Biochemist: The site on this target, a DUF1414 domain-containing protein from Pseudoalteromonadaceae, poses a mixed chemical problem. One part is a greasy helical face of phenylalanine, leucine and small alanines. Beside it lies an N-terminal loop where isoleucines sit next to serine, lysine and tyrosine, and acidic side chains stand close by. A binder has to bury the grease without stranding the polar groups. Our binder is an antibody Fv, numbered sequentially along each chain.

Target: MPIISKYSNQEVEQIIAELLATLKKNNASAELSLMCLGNAASIIIKDNFPKQTREQIAESFSAALKDAAK

Starting Fv, HC then LC: VH: QVQLQQSGPGLVKPSQTLSLTCGISGDSVNSRRSAWNWLRQSPSRGLEWLGRTYFFLYWENDYAVSMKSRITINPDTSRNQFSLQLNSVTPEDTAVYYCARIASSTAFKLVNYLSVWGRGTLVTVSS VL: QSVLTQPPSASGTPGQRVTISCSGSSSSFEKAEVNWYQQVPGKPPKLLIYYNNKRASGVSDRFSGSKSGTSASLAISGLQSEDEADYYCEAFDFDIEEVVFGGGTKLTVL

Computed backbone of the complex, before any changes:
Amino acid sequence: MPIISKYSNQEVEQIIAELLATLKKNNASAELSLMCLGNAASIIIKDNFPKQTREQIAESFSAALKDAAK
Amino acid sequence: QVQLQQSGPGLVKPSQTLSLTCGISGDSVNSRRSAWNWLRQSPSRGLEWLGRTYFFLYWENDYAVSMKSRITINPDTSRNQFSLQLNSVTPEDTAVYYCARIASSTAFKLVNYLSVWGRGTLVTVSS
Amino acid sequence: QSVLTQPPSASGTPGQRVTISCSGSSSSFEKAEVNWYQQVPGKPPKLLIYYNNKRASGVSDRFSGSKSGTSASLAISGLQSEDEADYYCEAFDFDIEEVVFGGGTKLTVL
């Protein structure tokens, strides 16, 4: 799962816009939005990483989110 | 302000391993906002991207397909640097080698431009 | 061999506007963003333009970039003698997952 562009910026920005628009369409509060995105992220981690590595991947993702949200 | 300091020998014999190091100041090699690249430039091949290393969820390496069997790029967090090893060199590997940084404002922002470059190291492969 | 095609040379006189083209061969290039670098002899490349048309910090507004479909362009207005350099375009190739460069354009200021 690369952060360095294996994907075009246009494609990534379009996907982000669609995600945010879905939350807005459903009138999701910030709390509900973060609950939904957190659950989606945990599903993706479970589906794509071996059980033994999931805690490490989740810790790394959390650190990246903390850095990005500053 | 980020700066890159290259070091390593400028002469390597055929069939040996080319080894270069790029020291980093003003950033951390394990920054989730950066990727660390090696490139080279020669009159016959022009400017070539060789590969990169970066840490986001885990350490990743991306290598050019033509180099994949011979190249290793390693971070060194204790010295805040990253290295290039290119095995089994031939005179076609003679070039000026550059390290370069891709950087963004956040860990989740995708960027693909080389904003900071080292000064370059001429490496000659000859007997 | 470069994956992106640039003219090997370009020229102009002081005060003129010069353009340098960069073209790629495929659907990968159409969705790619193009970066431009200037290289003065004896120095490493220096970022001029990123993401098709955004100027890097400290770069004169005489430099501009554009991209449409299969072609990108670097334009230099008000040409000056210090603009004499090699210019490279660069993009990510999503099919081979590599950073690729053009062959470079040597700009001469007459």

Structural biologist: Every structure here is computed, and each effect I report rests on a structure prediction model's score for the interface, not on a measurement. In the starting model, HC F108 covers target F61, A64, L65 and A68, while HC L110 sits on target I3, I4 and V12. HC R33 forms a salt bridge with target D67, and LC K31 forms one with target E11.

Biochemist: Start with CDR-H2. What do HC Y54R and HC Y58N do together?

Structural biologist: Computed binding is essentially unchanged, so the starting Fv remains the parent sequence. Y54 lies on target I3 and I4, and Y58 on F49 and I57. R54 only grazes I3, and N58 only grazes I57. The contacts don't explain why losing two aromatic rings costs so little.

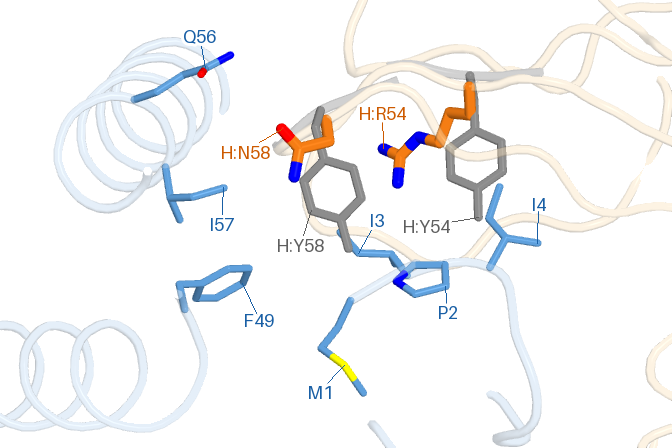
Close-up of HC Y54R and HC Y58N near target I3, I4, F49 and I57, with old side chains gray, new ones orange and target residues blue. Each close-up shows one of several predicted models, with close polar atoms joined by dashes; the description keeps to bonds found in a majority of the models.

Biochemist: Next, HC E60Q in CDR-H2 with LC Y51F in CDR-L2?

Structural biologist: Predicted affinity is about level, and the parent sequence stands. E60 merely brushes target M1 and P2, and Q60 makes no steady contact. Y51 hydrogen-bonds to target N9, which F51 cannot do without the hydroxyl. That bond is probably worth little in this model.

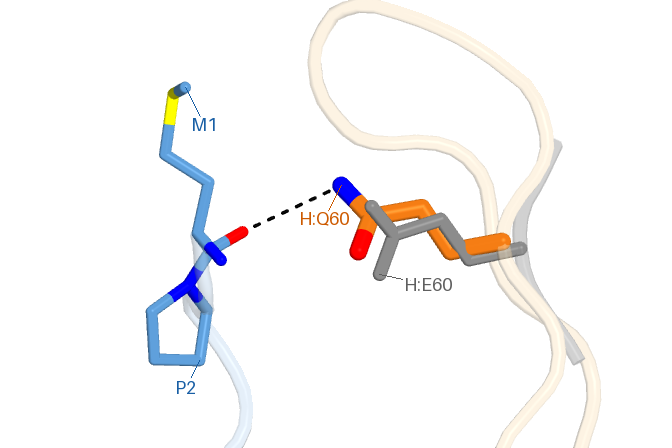
Close-up of HC E60Q beside target M1 and P2.

Biochemist: And two CDR-L3 substitutions, LC F92H and LC F94V?

Structural biologist: The variant is neither a better nor a poorer predicted binder, so neither change is kept. F92 rests on target S5; H92 stays there and adds a hydrogen bond to the S5 backbone. F94 touches Y7 and S8, whereas V94 touches K6 and Y7. Contact is largely preserved, which may be why little changes.

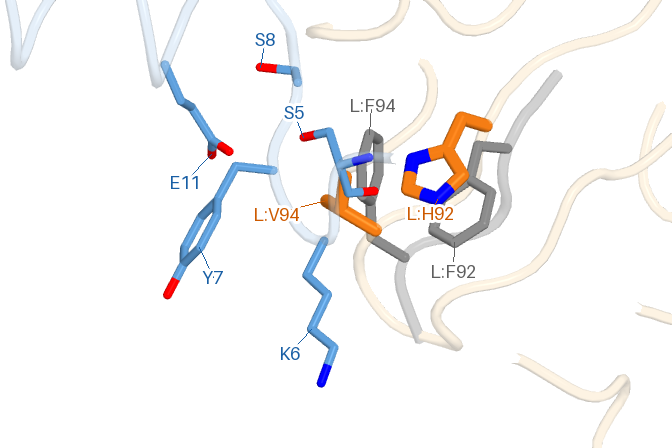
Close-up of LC F92H and LC F94V near target S5, K6, Y7 and S8.

Biochemist: Now HC L110I in CDR-H3 with LC F92L?

Structural biologist: This one is more likely to bind, by the model, and both substitutions enter the parent sequence. I110 keeps the contacts L110 had with target I3, I4 and V12, and L92 stays against S5. Nearby, HC A107 gains contact with D67 and LC E97 with K6. Both new side chains remain greasy, but the contacts don't say which one helps.

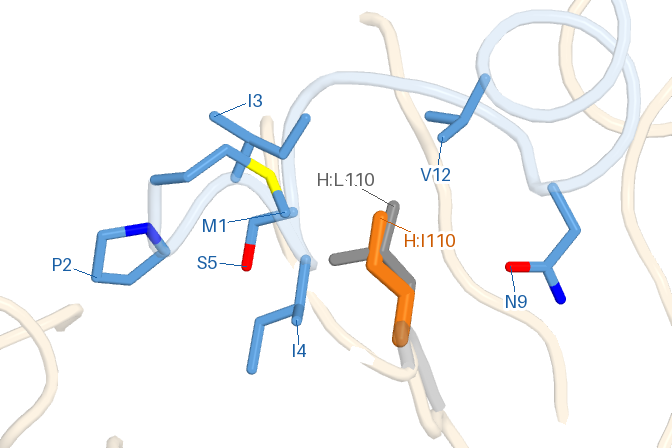
Close-up of HC L110I with target I3, I4 and V12.

Biochemist: What about HC R52K in CDR-H2 and LC E33I in CDR-L1?

Structural biologist: Predicted affinity is far lower, and the parent sequence stays put. There, R52 touches target I4 and hydrogen-bonds to S5, while E33 hydrogen-bonds to N9. The model can't place the variant with confidence, so there are no new contacts to read. Isoleucine can't replace E33's polar bond, a likely part of the loss, though the pair can't be separated.

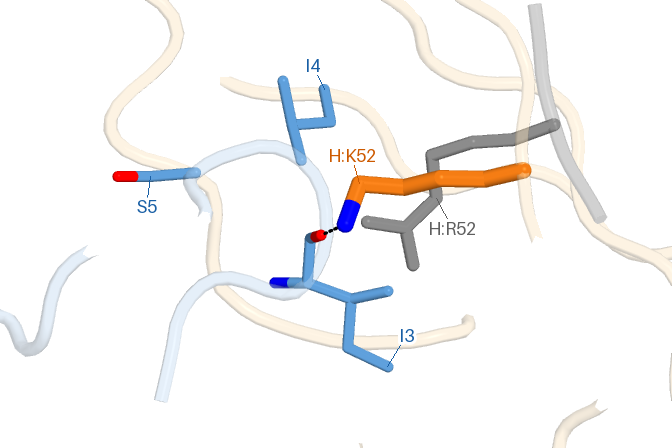
Close-up of HC R52K near target I3, I4 and S5.

Biochemist: Then HC F55H in CDR-H2 and HC T106S in CDR-H3?

Structural biologist: Computed binding holds steady, so neither is adopted. F55 and H55 both just graze target S60. T106 sits on A68, and the smaller S106 only skims it. HC R33 gains a hydrogen bond to the D67 backbone as HC A107 loses its own bond to D67, so the shifts may roughly cancel.

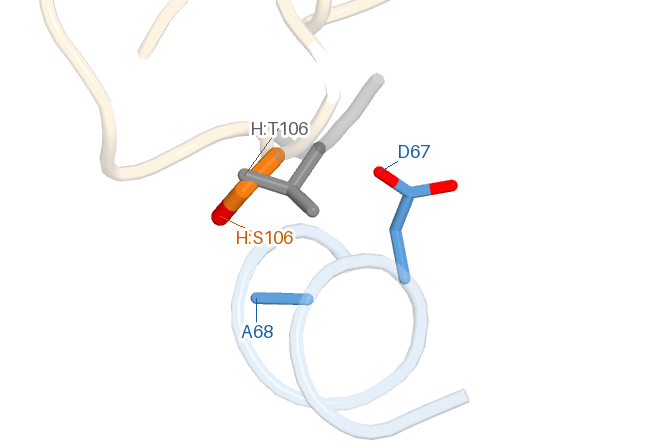
Close-up of HC T106S near target D67 and A68.

Biochemist: A single substitution in CDR-H1: HC R32Q?

Structural biologist: It is a better predicted binder, and Q32 joins the parent sequence. R32 lies against target A64. Q32 turns to S60, touching it and hydrogen-bonding to its backbone, and HC F55 now reaches S60 as well. A neutral, polar side chain probably suits this spot better than a charged one.

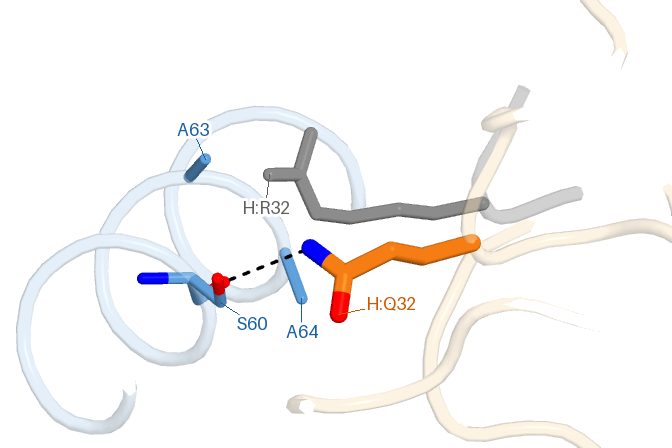
Close-up of HC R32Q near target S60, A63 and A64.

Biochemist: Two tyrosines next: HC L57Y in CDR-H2 and HC F108Y in CDR-H3?

Structural biologist: The variant is much less likely to bind, by the model, and the parent sequence is unchanged. Y57 still covers target S60 and F61, as L57 does. Y108 keeps A64, L65 and A68, swapping its packing on F61 for a hydrogen bond to the F61 backbone. Added hydroxyls may sit poorly in such a greasy area, but the contacts alone don't account for so large a drop.

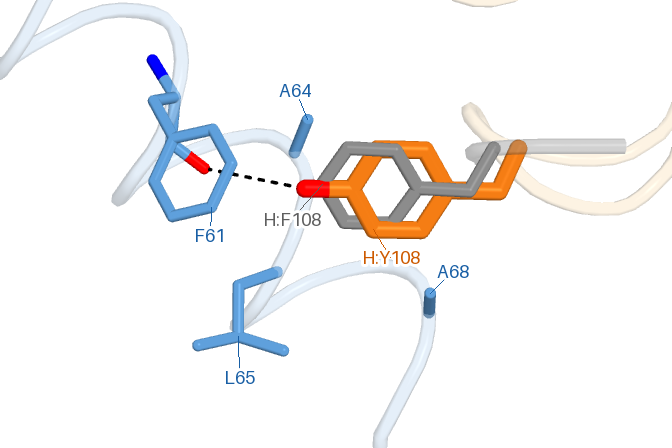
Close-up of HC F108Y near target F61, A64, L65 and A68.

Biochemist: HC Q32V with HC T106Y?

Structural biologist: Computed binding goes down sharply, so Q32 and T106 remain. V32 loses the hydrogen bond to the S60 backbone and just grazes target M1, P2 and A64. Y106 does gain contact with A68. Valine has no polar group to replace that bond, a plausible contributor, but the larger Y106 could also be at fault.

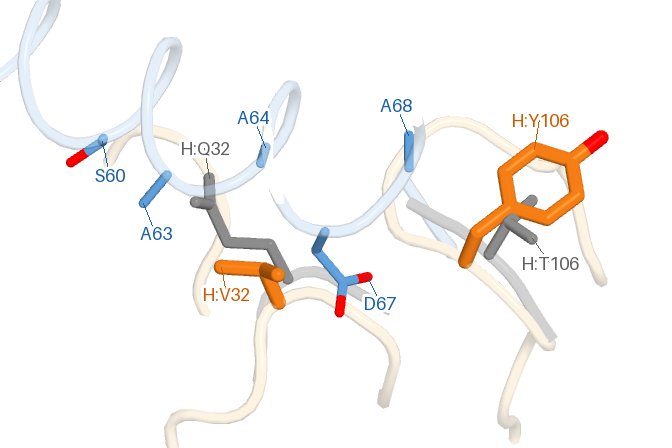
Close-up of HC Q32V and HC T106Y near target S60, A64, D67 and A68.

Biochemist: HC L57K, paired with LC F94T?

Structural biologist: This is a far poorer predicted binder, and both substitutions are dropped. L57 covers target S60 and F61, and F94 covers K6, Y7 and S8. For the variant the model gives no reliable placement, hence no contacts to compare. A charged lysine is likely a bad match for F61, though F94T may share the blame.

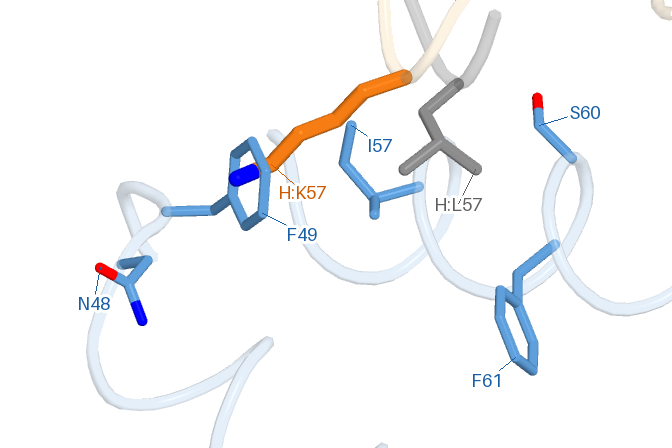
HC L57K laid onto the earlier design's pose, near target F49, I57, S60 and F61.

Biochemist: HC Y54R returns, this time with LC Y51F?

Structural biologist: Again predicted affinity barely moves, and the parent sequence is kept. Y54 touches target P2 and I4, while R54 only skims I4. Residue 51 grazes N9 as either tyrosine or phenylalanine. HC I110 gains a backbone hydrogen bond to N9 as other contacts fade, which may help balance the account.

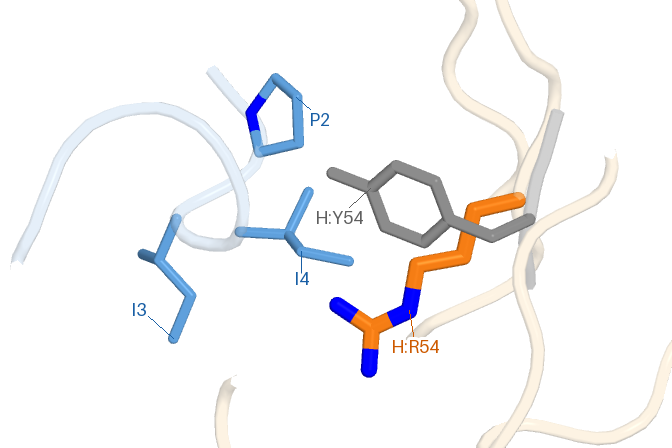
Close-up of HC Y54R near target P2, I3 and I4.

Biochemist: HC Q32R, which restores the arginine, together with HC I110P?

Structural biologist: The variant is much less likely to bind, by the model, and is not taken up. R32 goes back to target A64 and gives up the hydrogen bond to the S60 backbone. P110 keeps I4 and V12 but loses I3. Proline also stiffens a loop, so either change could be responsible.

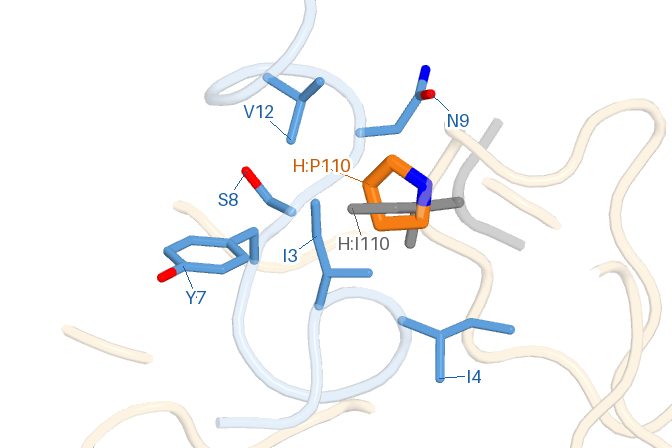
Close-up of HC I110P near target I3, I4 and V12.

Biochemist: Now two charge changes: HC R33E and LC L92K?

Structural biologist: Computed binding falls a long way, and the parent sequence holds. R33 has a salt bridge with target D67; E33 on the HC loses it and just brushes I3. K92 hydrogen-bonds to the S5 backbone where L92 had packed. The whole pose shifts. Setting a negative charge in place of D67's positive partner is the likeliest problem, though L92K is not cleared.

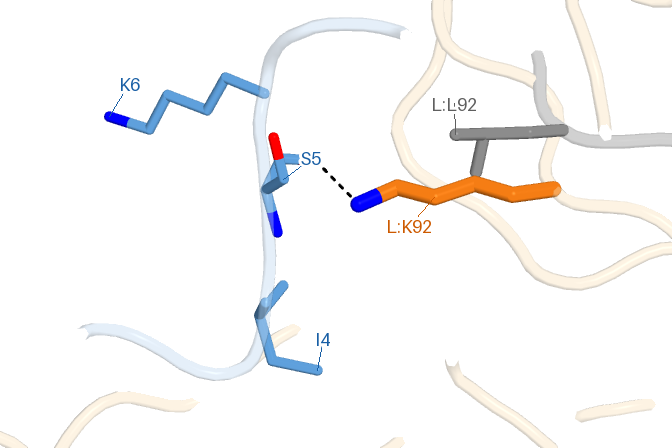
Close-up of LC L92K near target I4, S5 and K6.

Biochemist: HC F56W in CDR-H2 with HC F108L in CDR-H3?

Structural biologist: Predicted affinity is higher, and both become part of the parent sequence. F56 has no steady contact, whereas W56 covers target M1 and P2. L108 keeps A64, L65 and A68 but gives up F61. W56's new greasy contact is an appealing reason, yet the two changes were never separated.

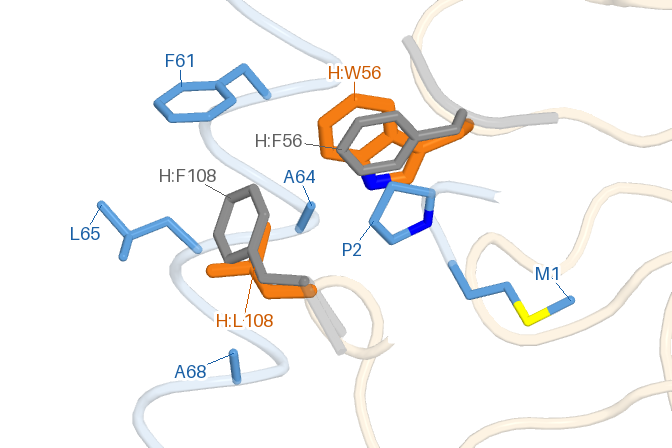
Close-up of HC F56W and HC F108L near target M1, P2, A64, L65 and A68.

Biochemist: And HC Q32R with HC W56F?

Structural biologist: By the model, this is a far poorer binder, so Q32 and W56 stay. Q32's side chain hydrogen-bonds to the backbone of target S60 and A64; R32 still touches both residues but without those bonds. F56 grazes I3 and S60, leaving M1 and P2. Losing the tryptophan's greasy contact may hurt, as may the arginine.

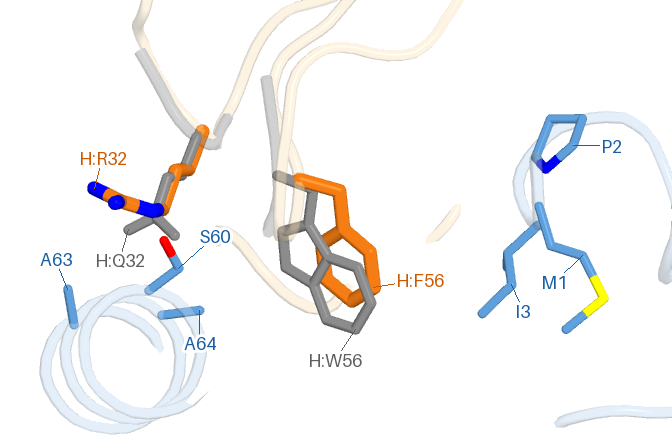
Close-up of HC Q32R and HC W56F near target M1, P2, S60 and A64.

Biochemist: One substitution alone in CDR-H3: HC S104W?

Structural biologist: It is much less likely to bind, by the model, and S104 is retained. S104 sits on target M1, while W104 moves onto I4. HC Q32 loses its backbone-to-backbone hydrogen bond with M1, and HC R52 and Y54 slide from I3 to I4. The side chain is probably too bulky for this position.

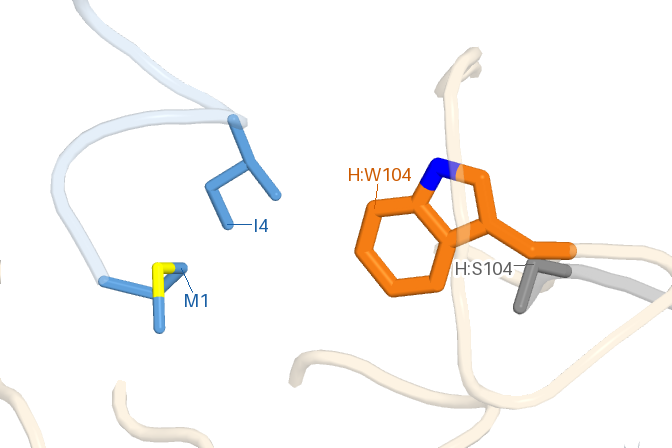
Close-up of HC S104W near target M1 and I4.

Biochemist: HC T106S again, now with HC N112D, also in CDR-H3?

Structural biologist: There is no real change in computed binding, and neither substitution is carried forward. S106 skims target D67 and A68, where T106 sat on A68. N112 only grazes N9, and D112 has no steady contact. Both positions lie light on the target, which fits the flat result.

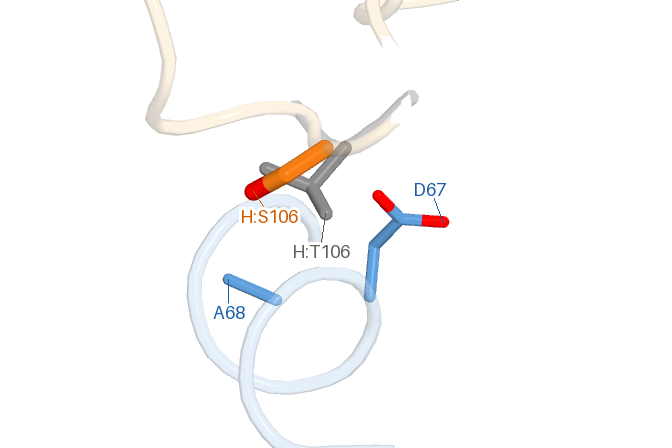
Close-up of HC T106S near target D67 and A68.

Biochemist: So where does the parent sequence end up?

Structural biologist: It carries HC R32Q, F56W, F108L and L110I, plus LC F92L. It is a far better predicted binder than the starting Fv, and the model is confident of its interface. Whether it truly binds is unknown.

Final Fv, HC then LC: VH: QVQLQQSGPGLVKPSQTLSLTCGISGDSVNSQRSAWNWLRQSPSRGLEWLGRTYFWLYWENDYAVSMKSRITINPDTSRNQFSLQLNSVTPEDTAVYYCARIASSTALKIVNYLSVWGRGTLVTVSS VL: QSVLTQPPSASGTPGQRVTISCSGSSSSFEKAEVNWYQQVPGKPPKLLIYYNNKRASGVSDRFSGSKSGTSASLAISGLQSEDEADYYCEALDFDIEEVVFGGGTKLTVL

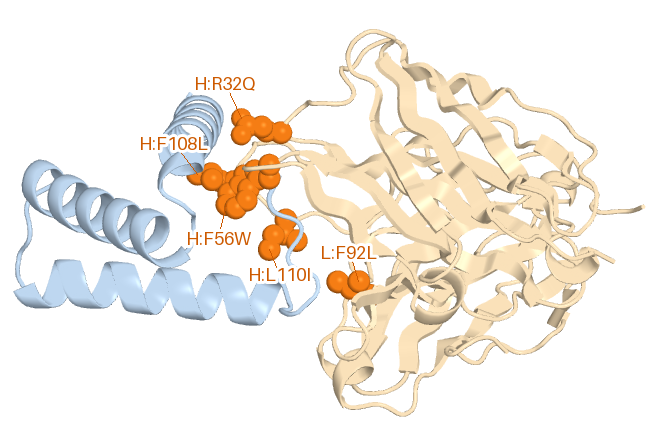
The whole final complex, with the target pale blue, the binder pale orange and the side chains that differ from the start shown as orange spheres.

Biochemist: What, then, does this target want from a binder?

Structural biologist: The predictions favor greasy side chains over the greasy surface. HC L57 covers target I57, S60 and F61, and HC L108 covers A64, L65 and A68. HC I110 reaches P2, I4 and V12, while W56 caps M1 and P2. Tyrosine or lysine at 57, tyrosine at 108 and proline at 110 appear only in variants that fall badly, always with a partner, so each is a caution rather than a proven fault.

Biochemist: And the polar positions?

Structural biologist: HC 32 favors a neutral, hydrogen-bonding glutamine. Its gain over arginine is isolated, and both later returns to arginine, like the valine, sit in losing pairs. Keep a positive charge at HC R33 facing D67, and keep HC R52 near S5 and LC E33 near N9; the evidence for all three comes from paired changes. LC 92 tolerates histidine in one pair, but leucine is in a winning pair and lysine in a losing one.

Biochemist: Where is there freedom, and what should be avoided?

Structural biologist: HC 54 accepts arginine twice, LC 51 accepts phenylalanine twice and HC 106 accepts serine twice, all without predicted gain or loss. The clearest thing to avoid is bulk at HC 104, since tryptophan fails there on its own. Beyond that, the predictions advise against putting charge on the greasy patch or reversing the charge that faces D67.